Engineer: The target is a TIGR00725 family protein from Archaea, possibly one domain of it: MQIAVIGSAIEDDPGILSMAHDLGAALAQKGHIIICGGGGGIMEAVSHGACEADGTVVGVLPSNERHTGNRFLTAEVVTGLHEMRNAVVVASGDIVLAFPGAFGTLSELAFAMKYDKPIVVVQPEHFFLDFTLIPYTRLTFAWNLRDIINSIEEYDDL

The starting binder is: SEEEKDQRWDETVFAMDEAADYLAENGRIESAKKIAKVIMILVEDPDFEFDEEQAEKIREIYKDEPELGDLLIELAKDPDKLEEVKEKIKNL

Analyst: All structures and outcomes here are model predictions, not experimental measurements.

Engineer: What is the predicted binding outcome of F14V with D17S?

Analyst: A large improvement, making this the running best. In binder helix 1, V14 keeps the phenylalanine's contacts with target E83 and M84 and adds F111. S17 trades the aspartate's hydrogen bonds to target S107 for bonds to the backbone of F103 and G104, and binder D21 now also bonds to the F103 backbone. Smaller side chains may let the helix sit closer, though neither substitution can be credited alone.

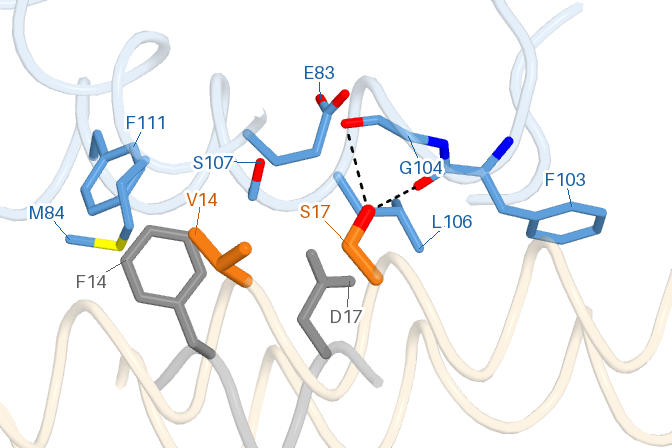
D17S and F14V near target E83, M84, F103, G104, S107 and F111, with old side chains gray, new ones orange and target residues blue. Dashes in these pictures mark polar contacts in a single prediction; the discussion ignores those that don't recur across predictions.

Engineer: Do D6L and A24I leave predicted binding unchanged?

Analyst: No, it goes down, so neither is kept. In helix 1, leucine cannot make D6's salt bridge to target K114. I24 still rests on target F103, but binder A32 and K33 lose that ring, and D21 loses its bond to the target's G104 backbone. Either the missing charge or crowding by isoleucine could be responsible.

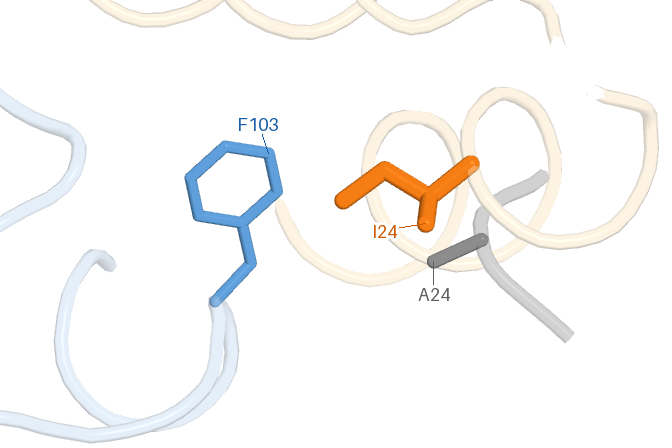
A24I beside target F103.

Engineer: What is the expected affinity change for the E11D variant?

Analyst: None to speak of, and E11 stays. The shorter acid in helix 1 only grazes target M84, where glutamate lay against it. Binder S17 and D21 also lose hydrogen bonds to the target backbone, so the level result suggests some tolerance in these contacts.

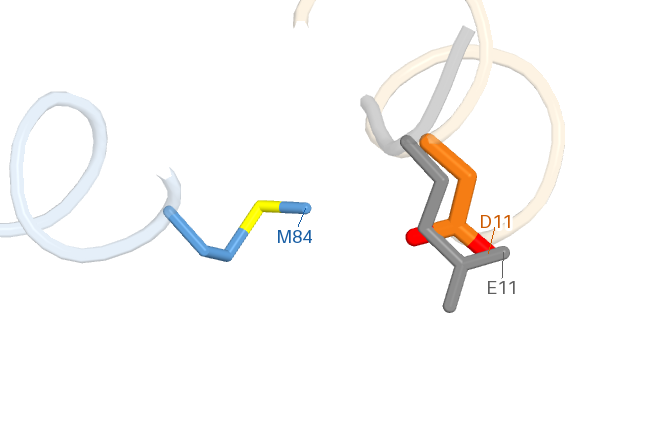
E11D beside target M84.

Engineer: Could E18V, I39L and M40L together boost affinity?

Analyst: No, predicted binding stays level, and the running best stands. V18 in helix 1 still touches target E83, while L39 and L40 in helix 2 keep the contacts with target L106 and I134. Leucine preserves hydrophobic bulk, which is probably what these two helix 2 sites need.

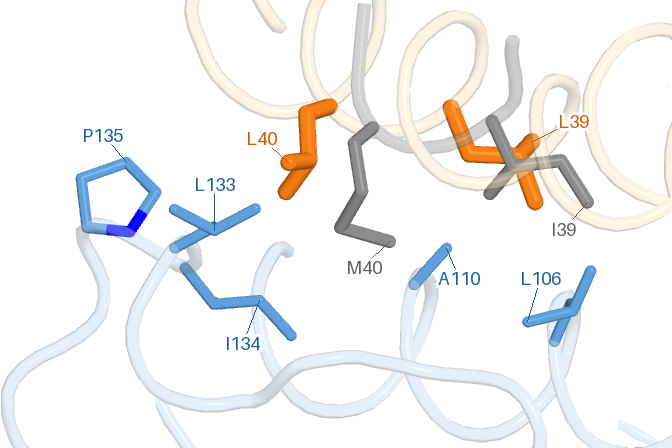
M40L and I39L near target L106, I134 and P135.

Engineer: How does binding come out with D10N and K33L?

Analyst: With no meaningful predicted shift, so they are set aside. In helix 1, N10 gives up the salt bridge to target K114, keeps F111, and adds M84 and a hydrogen bond to Y115. In helix 2, L33 lies against target F103 and F128 as lysine did, suggesting that lysine's hydrocarbon stem does the work there.

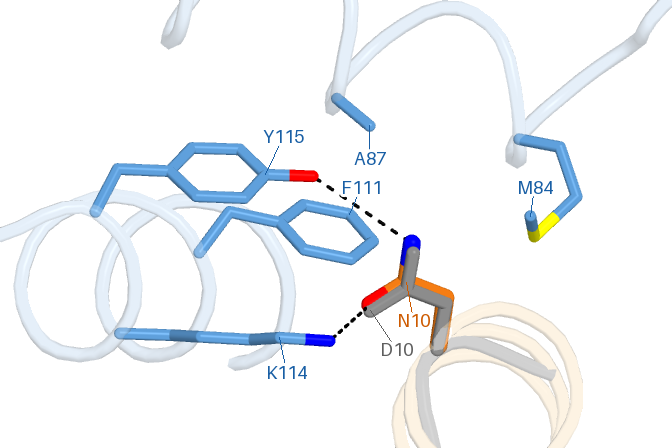
D10N near target M84, F111, K114 and Y115.

Engineer: Is binding unchanged by E2Q, M16L and F48G?

Analyst: No, predicted binding goes up, and all three join the running best. Positions 2 and 16 are in helix 1 and position 48 is in a loop, and none makes lasting contact with the target before or after. Binder P46 newly meets target K114. Glycine might help that loop settle, but the contacts don't establish a cause.

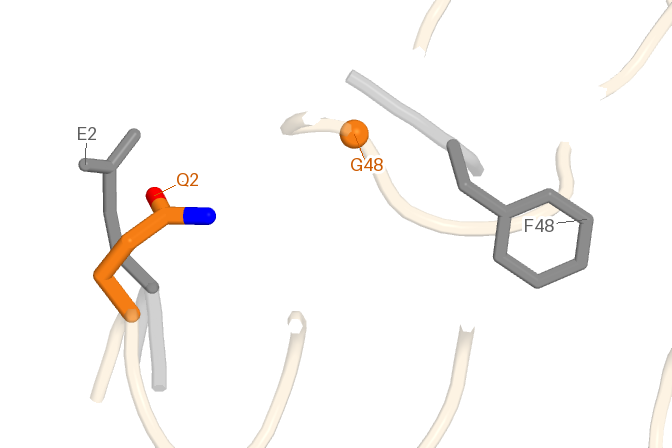
E2Q and F48G, with no target residue close enough to draw.

Engineer: What affinity change is expected from W9Q and D10W?

Analyst: A large decrease, so both are dropped. In helix 1, W9 covered target A110, F111 and K114, whereas glutamine reaches only K114, with a hydrogen bond. W10 keeps target M84 and F111 but loses the K114 salt bridge. Helix 2 also loses contacts with target A110, F128 and L129. Moving the large ring along by one position plausibly both uncovers a hydrophobic patch and crowds its neighbor.

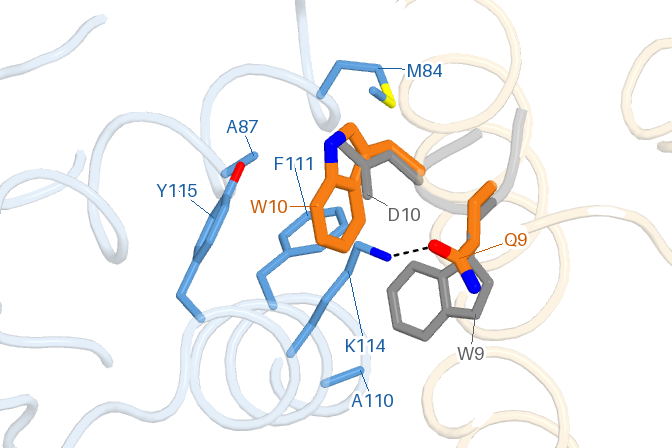
D10W and W9Q near target M84, A110, F111 and K114.

Engineer: Could D47N strengthen binding?

Analyst: No, it is predicted to stay level, and D47 remains. Neither the acid nor the amide at this binder loop position has a stable contact with the target, so the charge appears to matter little.

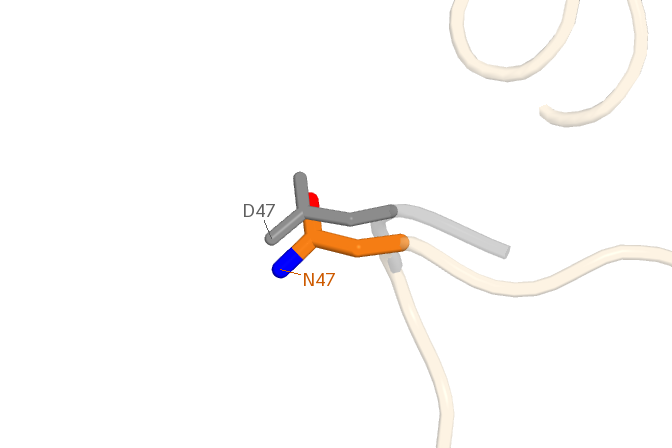
D47N, with no target residue close enough to draw.

Engineer: What is the binding outcome of E18M?

Analyst: No meaningful shift in the prediction, so it isn't adopted. In helix 1, methionine settles against target E83, which glutamate only brushed. Removing an acid near another acid might seem helpful, but this contact is probably too peripheral to count.

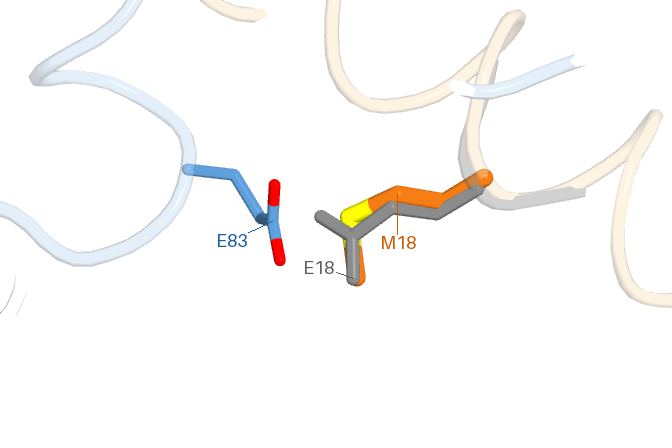
E18M beside target E83.

Engineer: Does E11A leave binding where it is?

Analyst: Yes, as predicted it is essentially unchanged, and the running best holds. Alanine in helix 1 hardly reaches target M84. As with E11D, shortening the side chain has no evident cost, so that contact seems dispensable.

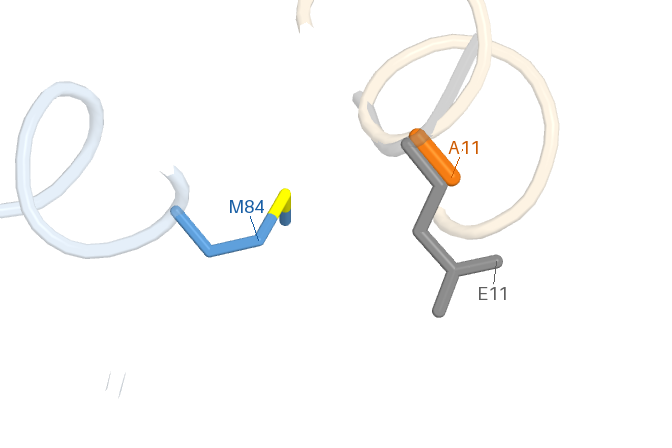
E11A beside target M84.

Engineer: What is the expected affinity change for V14A with I39T?

Analyst: A large decrease, and both are discarded. In helix 1, A14 keeps target E83 and M84 but no longer reaches F111. In helix 2, T39 still meets target L106, but puts a polar hydroxyl by a hydrophobic side chain. Both remove nonpolar bulk from the interface, a likely cause, though their shares can't be separated.

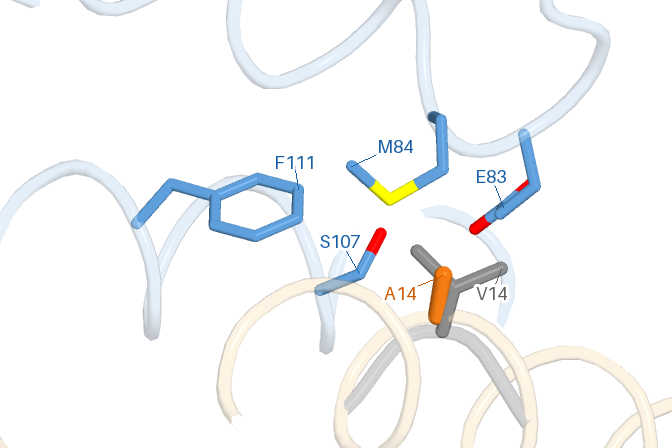
V14A near target E83, M84 and F111.

Engineer: Could D6G, D10T and E18D raise affinity?

Analyst: No, they are predicted to lower it, so none carries forward. All are in helix 1. G6 loses a backbone hydrogen bond to target K114, and T10 keeps M84 and F111 but loses the salt bridge to that same lysine. D18 and binder V14 both fall out of contact with target E83. Glycine and threonine also suit helices poorly, which may contribute.

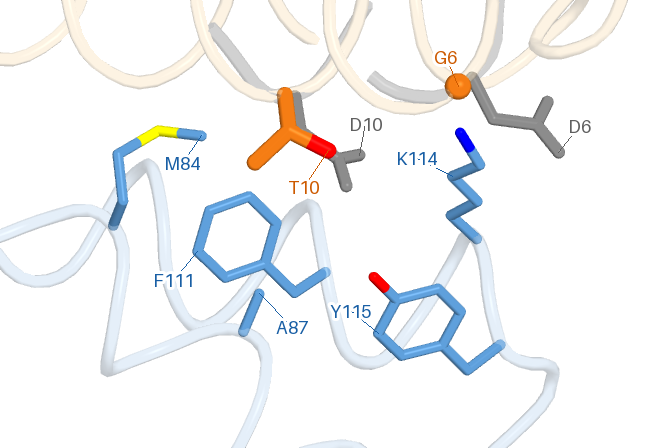
D10T and D6G near target M84, F111 and K114.

Engineer: What happens to binding with D21A, I29K and A32M?

Analyst: A large predicted reduction, leaving the running best in place. In helix 1, A21 still touches target F103 but cannot make the aspartate's hydrogen bond to its backbone. In helix 2, K29 loses isoleucine's faint contact with F103, and the longer M32 meets target F128 instead of F103. Binder A20 and K33 lose F103 too, suggesting that the snug fit around this ring is disrupted.

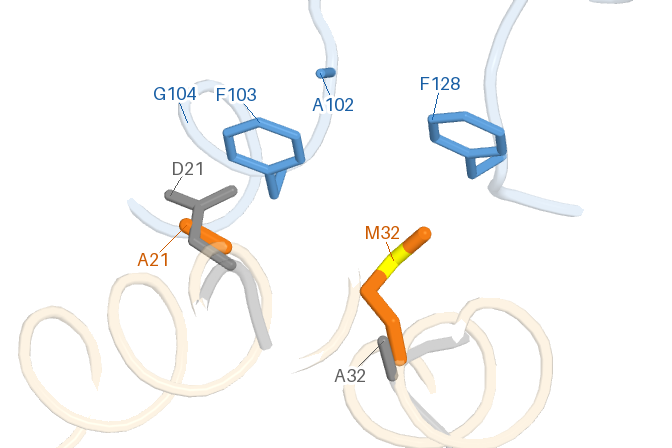
D21A and A32M near target F103, G104 and F128.

Engineer: Does D10A leave binding unchanged?

Analyst: No, predicted binding goes up, and this becomes the running best. Alanine keeps target M84 and F111 while giving up the K114 salt bridge. Binder D6 and P46 gain contacts with that lysine, and E44 reaches target P135. A small, helix-favoring residue probably suits this hydrophobic spot better than an acid. The earlier asparagine and threonine variants also removed the charge without a gain, so size and shape may matter as well.

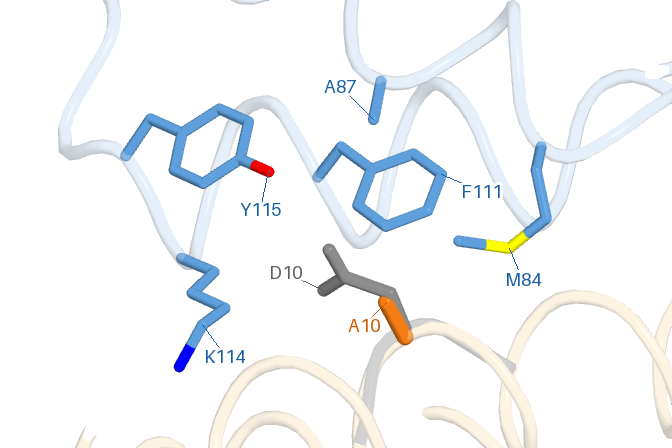
D10A near target M84, F111 and K114.

Engineer: What affinity change is expected for the D6Y and A10V variant?

Analyst: A large decrease, so it goes no further. Y6 touches target K114 and hydrogen-bonds to Y115, but the salt bridge is gone. V10 meets target M84 and F111 as alanine did, yet binder V13, V14 and E18 lose target A110, F111 and E83 respectively. The added bulk may be levering helix 1 away.

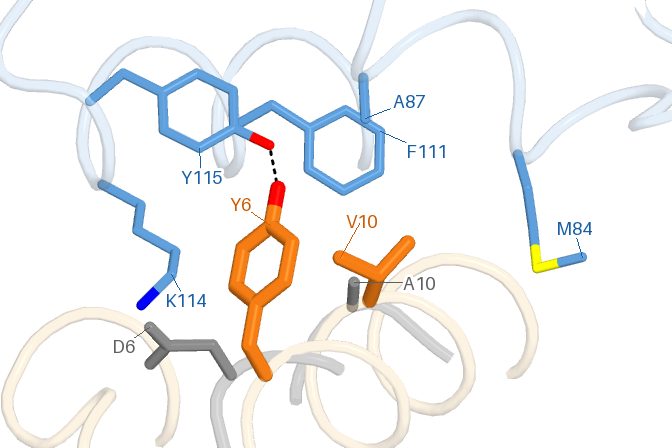
A10V and D6Y near target M84, F111, K114 and Y115.

Engineer: Could D21E, A32P and V43K boost binding?

Analyst: No, predicted binding falls sharply, and all are dropped. The longer E21 loses the hydrogen bond to the target's G104 backbone and barely reaches F103. P32 touches target F103 and F128, but proline tends to distort a helix. Also in helix 2, K43 keeps target M113 but loses A110, and brings a charge to a hydrophobic patch. Any of these could contribute.

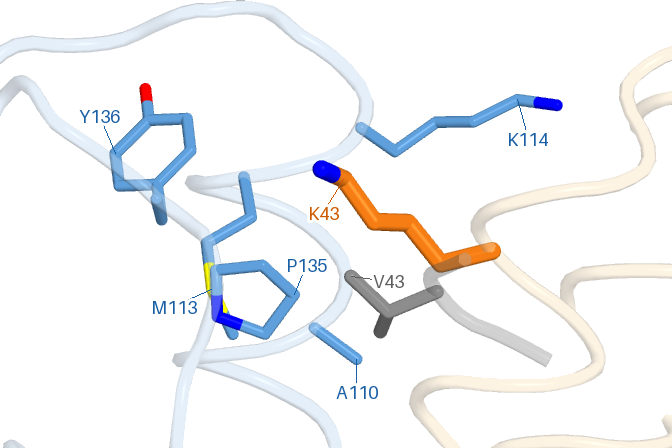
V43K near target A110, M113 and K114.

Engineer: What is the binding outcome of A10K with A32E?

Analyst: A predicted reduction, so both alanines stay. K10 keeps target M84 and F111 and hydrogen-bonds to Y115, but also sits against the like-charged K114. E32 still touches target F103, while binder D21 and K33 lose their packing against it. Long, charged side chains seem ill-suited to these close hydrophobic sites.

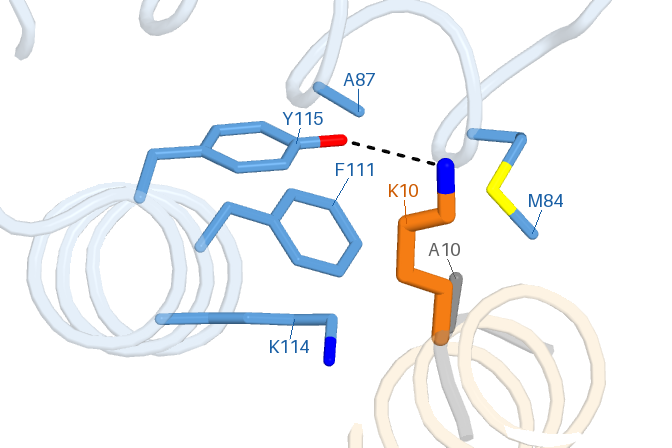
A10K near target M84, F111, K114 and Y115.

Engineer: Is binding unchanged with E11Q and E18Q?

Analyst: Yes, it is predicted to be about the same, and neither is kept. In helix 1, Q11 makes fuller contact with target M84, and Q18 touches target E83 as glutamate did. Neither acid's charge appears important.

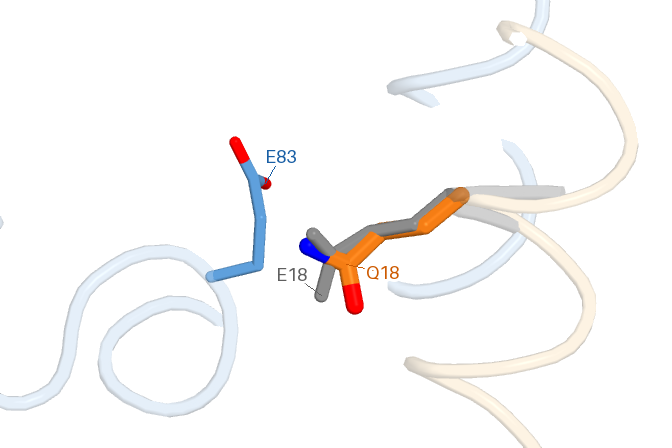
E18Q beside target E83.

Engineer: Which design is best overall?

Analyst: The one carrying E2Q, D10A, F14V, M16L, D17S and F48G. It is predicted to bind far better than the start, with a confidently modelled interface. Its sequence is: SQEEKDQRWAETVVALSEAADYLAENGRIESAKKIAKVIMILVEDPDGEFDEEQAEKIREIYKDEPELGDLLIELAKDPDKLEEVKEKIKNL

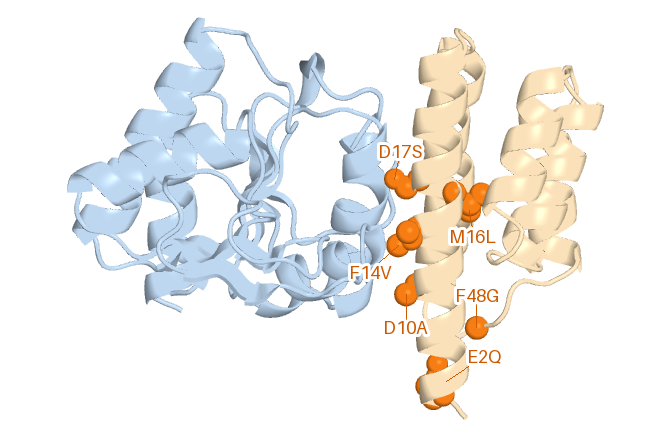
The final complex, with the target pale blue, the binder pale orange and the side chains that differ from the start as orange spheres.

Engineer: What does this target want from a binder?

Analyst: The predictions favor two helices fitted closely to a mostly hydrophobic surface. On helix 1, that means a large aromatic at W9, tiny A10, and compact V13 and V14, together covering target M84, A110 and F111. Short polar S17 and D21 bond to the target backbone at F103 and G104, and acidic D6 pairs with target K114, which binder P46 also contacts. Small A20, A24 and A32, with the stem of K33, surround target F103. On helix 2, A36, I39, M40 and V43 supply nonpolar contact with target L106, A110, M113, L129 and I134. Binder positions 11, 18 and 47 look tolerant.

The predictions disfavor bulk at binder positions 10, 24 and 32, shrinking V14, polar or charged residues at 39 and 43, and replacing D6, W9 or D21. Those warnings come from combined substitutions, so each is an inference, and only the preference for alanine over aspartate at position 10 is isolated as a predicted gain.